# A helical minibinder on the surface of OsmC/OhrA

The site on the organic hydroperoxide reductase OsmC/OhrA poses a problem of mixed chemistry. Helices rich in alanine and leucine lie among histidines, aromatic rings and charged side chains, so a binder must cover nonpolar surface without stranding polar groups away from water. All structures and binding outcomes here are computed, not measured.

Target sequence: MAQKESTGDGSEYEAGATAEGGRIRTDDGALSTALASPLAEHCTGLTPEQLLAAAFASCLHHAAVEAATGVTDESHTVQVKARARLARDPDGRYRAEVRATVGSVGLTRQQLTDLARGADRLWPFPSTGEPRHTLTVVPASAVTA

Starting binder, 72 residues in three helices: SVDDLWDFVERAQRTDGRKKAMAEALELVAALVEMYREYAEEHPGDGDDAEELVELFRELADLFRDAIERLS

Predicted complex (target, then binder):
């Protein structure tokens, strides 16, 4: 295992955040925002679903860029958007349902389908067990700049 | 705000590096774990639902950690 960046390895990829007073801030300061509170008369801020969607979109984007090398020369135009919903299964356990769209500029319908399938195949989550999430990856209708 | 979140995501997508994107995803999941831990502490009567959500987000954080190892 090579060091992943100039300063380290897996510990460089451990991340944290601080929650206090209805706000959240990542340790690196990249995101600082209010979170929605179910107890406030007025719920403002980001929801757990929005944060989860953003996390999946970021991870899937990396897989989609890799998949794009077999589909297009314009891999820098790859975009991933995601939506997430928290659902309870019949046993009362929570799971995440995530739907992502993957696209890139100038692709045909078949190329978009191939890109989405490639990104889904390269998704790095385990293929066995009973996952606490479902991920549906579909091609975008069109990519705009 | 919602706009701030998607600005963060768009900046991450422009930034090169598989490892960086996974680390940012882990940061977001860690934020969700902390949010629901705080909620559970503030609302002991609601603790079962909050604890189930914390467990979900911990399992997702573990999945992201495992993915980083496999992609390395």

Each mutant is made from the best design so far, and every mutated residue belongs to the binder.

## The middle helix and its flanks

The first mutant is A12L/K19S. A12, in the first helix, grazes target S58, while K19, in the second, rests on target Y13. By the model, binding is about as likely as before, so the starting design stays. Leucine still only grazes S58, and serine nearly loses Y13, suggesting that this lysine contact is dispensable.

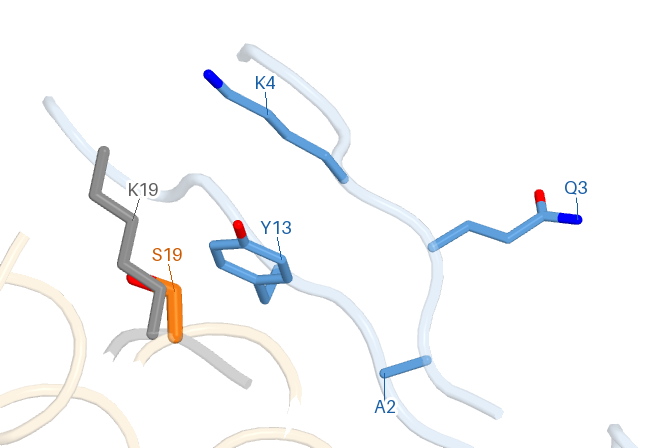
K19S near target K4 and Y13, with the old side chain gray, the new one orange and target residues blue. These views use one predicted model apiece and draw its polar contacts as dashes; the text goes by what most predictions agree on, which may be fewer bonds.

R18V/L28S alters the second helix, where R18 lies against target H62 and pairs with E66, and L28 covers target A54 and A55. The model finds this mutant less likely to bind. Valine keeps H62 but has no salt bridge, and serine leaves both alanines. Uncovering nonpolar surface is a plausible cost, although the two losses cannot be separated.

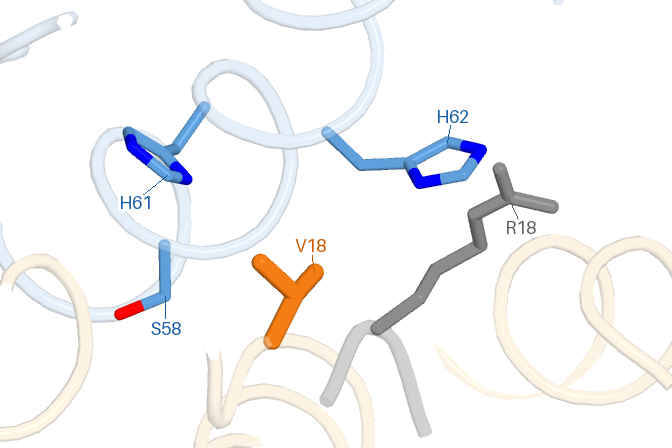
R18V near target S58, H61 and H62, with the old binder laid onto the new pose.

In E38A/L56A, E38 starts out skimming target A19 through G22, while third-helix L56 meets target Y94, R95 and R132. The predicted chance of binding holds level, and neither mutation is kept. A56 retains Y94 and hydrogen-bonds through its backbone to target H133, perhaps offsetting the lost bulk.

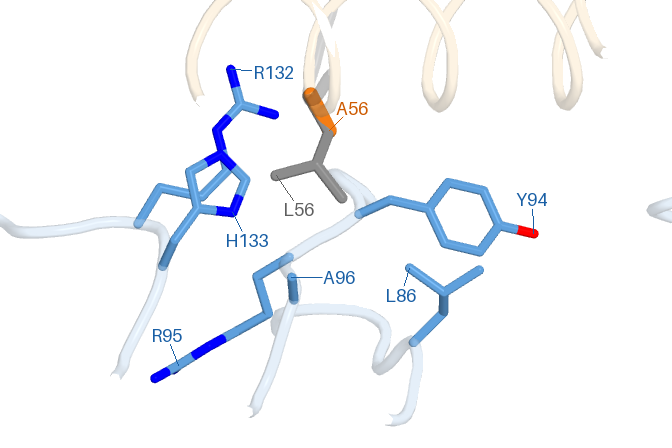
L56A among target Y94, R95, R132 and H133.

V2R/K19Q replaces a valine that brushes target L46 and Q50, along with the lysine on target Y13. Binding is about equally likely in the model, leaving the starting design in place. R2 remains peripheral, and Q19 hydrogen-bonds to Y13. Position 19 appears tolerant of different polar residues.

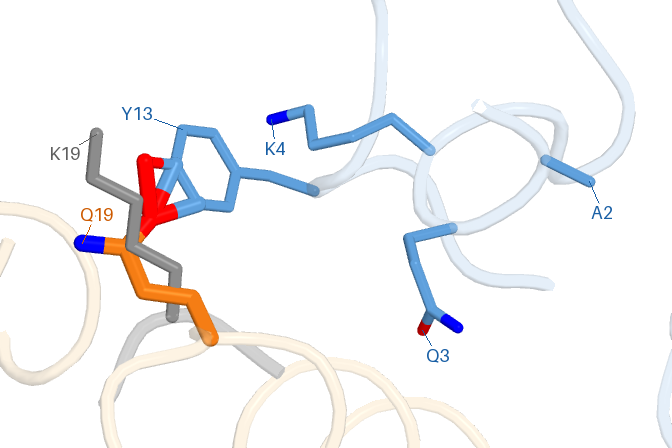
K19Q beside target K4 and Y13.

## Around target H61 and H62

Next comes Q13M/G17S. First-helix Q13 touches target H61 and hydrogen-bonds to the V80 backbone, while loop residue G17 grazes target H62. This mutant is more likely to bind, by the model, and both mutations carry forward. Methionine gives up the hydrogen bond but spreads across target A57, S58 and H61. Since S17 adds little contact, this broader packing is the likelier explanation.

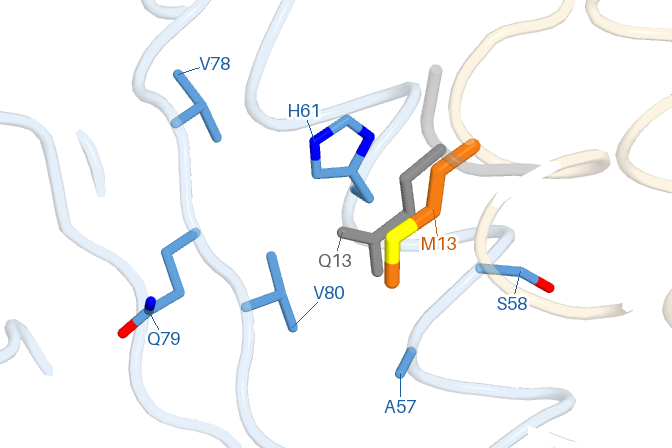
Q13M with target A57, S58, H61 and V80.

R18M/L63E changes the arginine, now resting only on target H62, and a third-helix leucine on target F125. The modelled likelihood of binding rises, making this the best design so far. M18 reaches target H62, A63, W123 and P124, a largely nonpolar cluster that should suit its flexible chain. E63 meets target P131 and hydrogen-bonds to H133 and the R132 backbone. Either mutation could account for the gain.

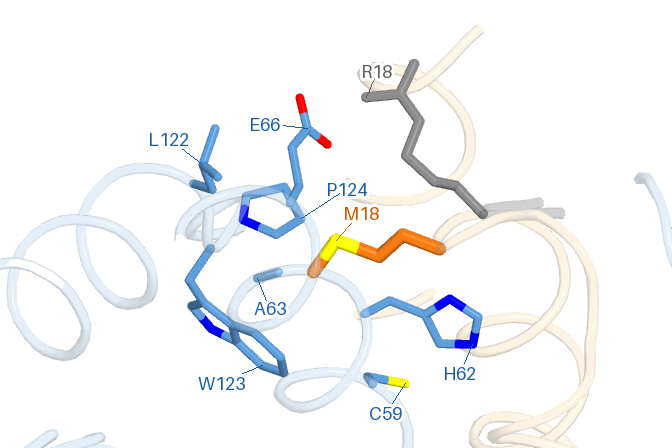
R18M among target H62, A63, W123 and P124.

## The third helix and neighbouring contacts

Before E38Y/F64H, E38 touches target E20 and hydrogen-bonds to the G21 backbone, while F64 contacts target F56. Binding becomes less likely in the model. Tyrosine preserves the glutamate's contacts and adds target A19, whereas H64 trades F56 for F125. A smaller, more polar ring may fit poorly among these phenylalanines.

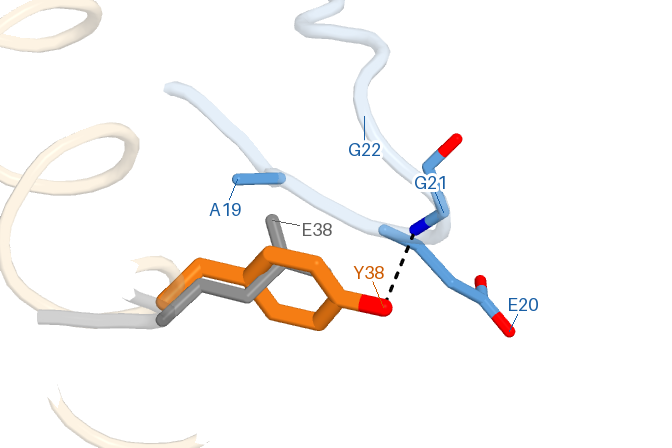
E38Y alongside target A19, E20, G21 and G22.

E52G/L71R removes a glutamate lying on target Y94 and a leucine, near the binder's end, on target P124. The result is less likely to bind, by the model. Both contacts fade, and binder M18 and M22 lose target W123. Lost packing may be responsible, and glycine could also loosen the helix.

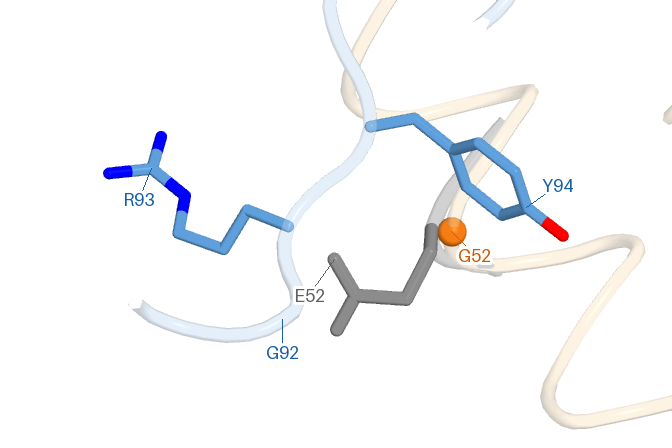
E52G near target G92, R93 and Y94.

E52D/L71K revisits the same contacts with target Y94 and P124. Here too the model makes binding less likely. D52 keeps Y94 and forms salt bridges with target R93 and R132, but binder E59 loses R132 and K71 finds no lasting partner. Both mutants put a charge in place of L71, suggesting that its nonpolar contact with proline matters.

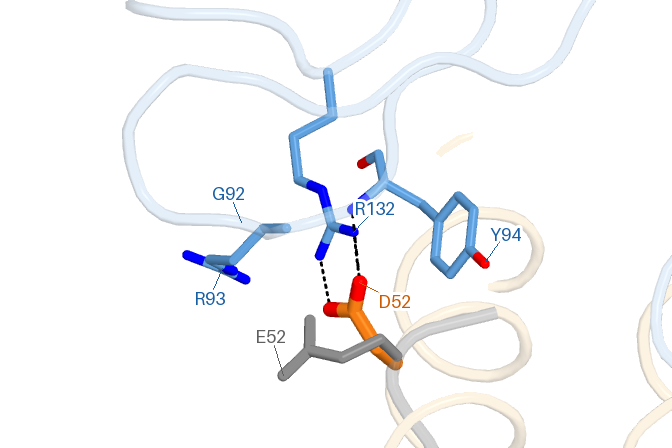
E52D with target R93, Y94 and R132.

M22L/L32I concerns the middle helix: M22 meets target C59, W123 and P124, and L32 meets target P48, L51 and L52. Predicted binding is essentially unchanged, and the pair is not retained. L22 exchanges W123 for F125, while I32 keeps the same partners. Both positions seem to accept similar hydrophobic shapes.

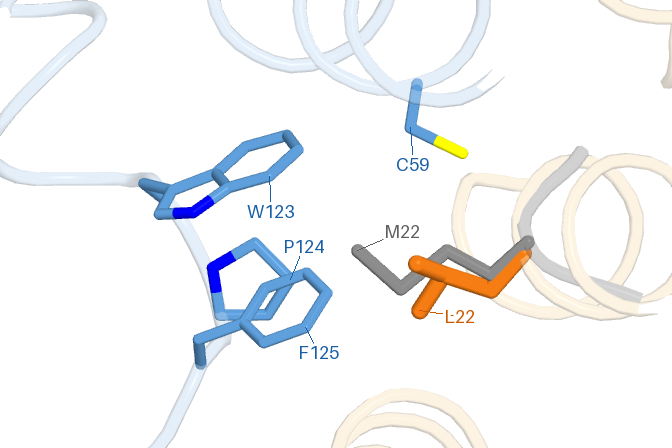
M22L among target C59, W123, P124 and F125.

F64D/R70D replaces the ring on target F56 and an arginine that touches target P126 and hydrogen-bonds to the P124 backbone. By the model, this mutant is far less likely to bind. It cannot be placed reliably on the target, so its contacts are unknown. Aspartate probably pays heavily for entering a nonpolar environment at 64, and at 70 it cannot donate arginine's hydrogen bond.

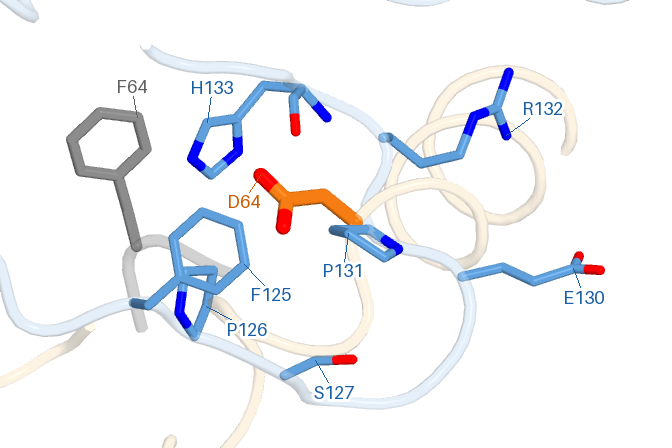
F64D near target F125, P126 and H133, with the mutant laid onto the earlier design's pose.

## From target S58 to H133

In A12I/E63R, the original alanine hydrogen-bonds through its backbone to target H62, and the glutamate engages target P131, R132 and H133. The model judges binding more likely, and this becomes the best design so far. I12 keeps the bond and adds packing against target S58, which leucine only grazed. R63 lies along target F125 and H133 and bonds to the H133 backbone. Both may help, with arginine offering a long packing surface and a polar tip.

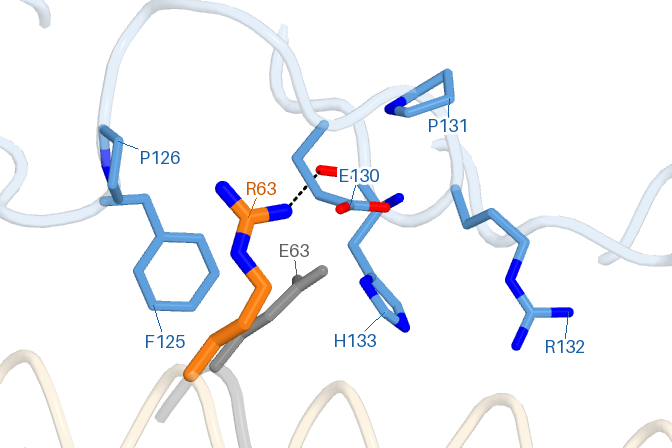
E63R with target F125, P131, R132 and H133.

I12A/D49E takes the isoleucine off target S58 and lengthens an aspartate that pairs with target R88 and touches Y94. The computed chance of binding falls. E49 keeps those partners, adds target L39 and hydrogen-bonds to Y94, but A12 loses S58. This points tentatively to isoleucine's packing, although binder R11 also loses a salt bridge with target D28.

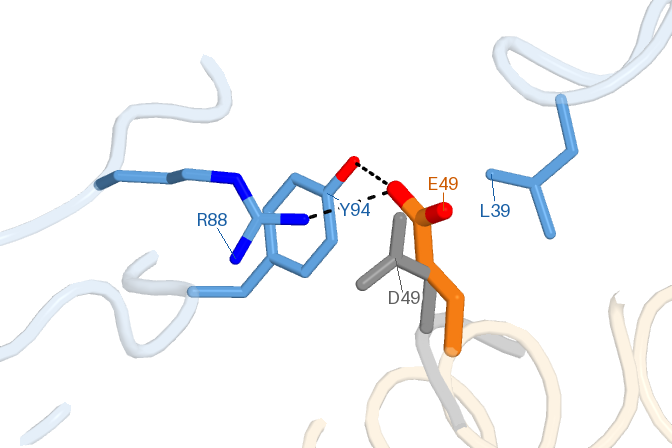
D49E near target L39, R88 and Y94.

A21T/R63E enlarges a second-helix alanine against target H62 and replaces the arginine on target F125 and H133. Binding is far less likely, according to the model. E63 recovers its earlier hydrogen bonds. T21 contacts target S58 and C59 and bonds to H62, while binder I12 and T15 lose their bonds to that histidine. Threonine may disturb this close-set region, compounding the loss of arginine.

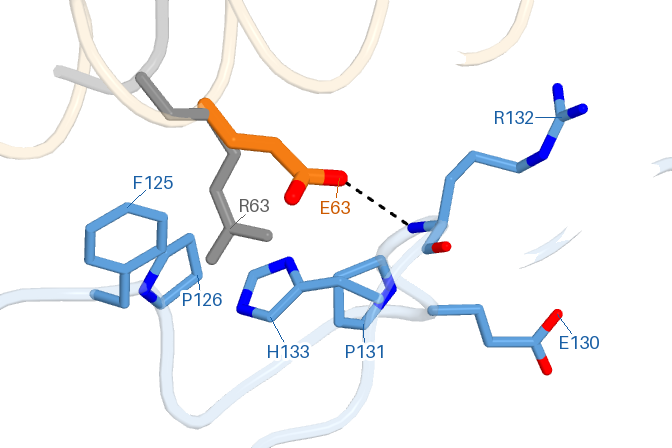
R63E among target F125, P131, R132 and H133.

A30M/L60M introduces methionines where A30 touches target G16 and L60 meets target F56, F125 and H133. The model rates the mutant less likely to bind. M30 gains no partner, M60 exchanges F125 for target L52, and binder L32 loses L52. The longer chains may displace existing packing.

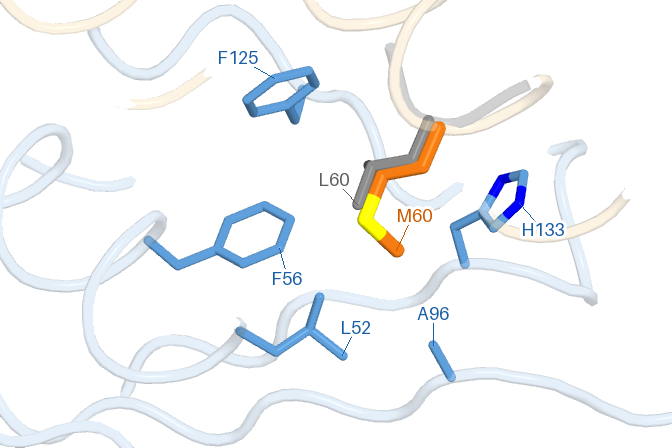
L60M with target L52, F56, F125 and H133.

A23Q/R63E changes an alanine on target Y13 together with the arginine on target F125 and H133. The predicted likelihood of binding drops. Q23 still touches Y13, but E63 retains only F125, so losing H133 is a possible cause.

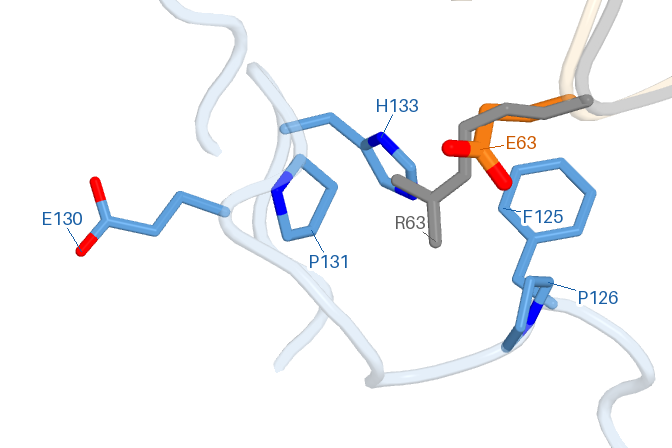
R63E beside target F125, E130 and H133.

R63E/E69R pairs the same exchange at target F125 and H133 with one at E69, which has no consistent target partner. This mutant is also less likely to bind in the model. R69 stays unengaged, and E63 makes only a hydrogen bond to H133. This comes closest to isolating position 63, and suggests that arginine's packing or charge suits the patch better than glutamate's.

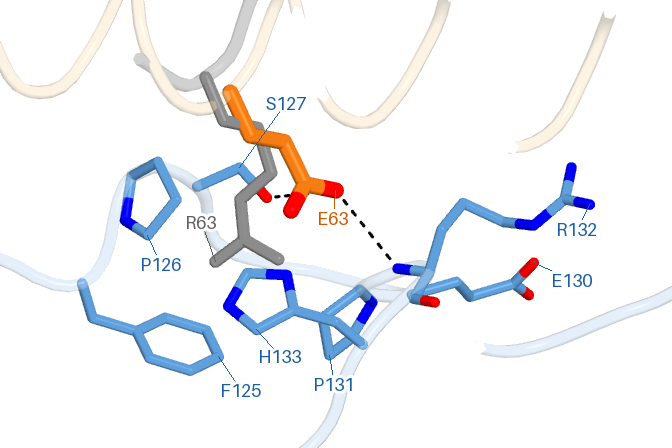
R63E near target F125, E130, R132 and H133.

## What the surface asks of a binder

The best design overall carries A12I/Q13M/G17S/R18M/L63R. By the model, it is far more likely to bind than the starting design, and its interface is predicted with confidence.

Final sequence: SVDDLWDFVERIMRTDSMKKAMAEALELVAALVEMYREYAEEHPGDGDDAEELVELFRELADRFRDAIERLS

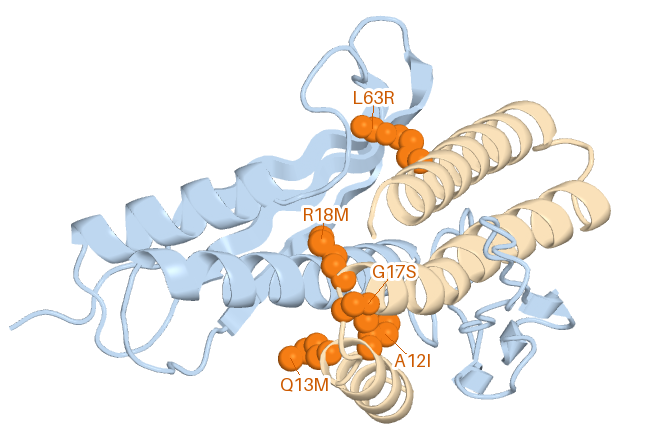
The final complex, with the target pale blue, the binder pale orange and side chains that differ from the start as orange spheres.

The predictions favor a broad nonpolar face, although paired mutations leave individual contributions uncertain. Binder L28 and L32 cover the target's alanine- and leucine-rich surface, I12 and M13 meet target S58, and M18 and M22 reach target P124. L60 and F64 cover target F125, with L71 on P124. At position 63, arginine is preferred to glutamate against target F125 and H133.

Binder position 19 appears to tolerate other polar residues, 22 and 32 similar hydrophobic ones, and 38 and 56 alanine. The predictions argue against polar or charged replacements at 28, 64 and 71, and most strongly against aspartates at both 64 and 70, or threonine at 21 combined with glutamate at 63. They favor preserving nonpolar packing, since added hydrogen bonds and salt bridges do not reliably make up for its loss.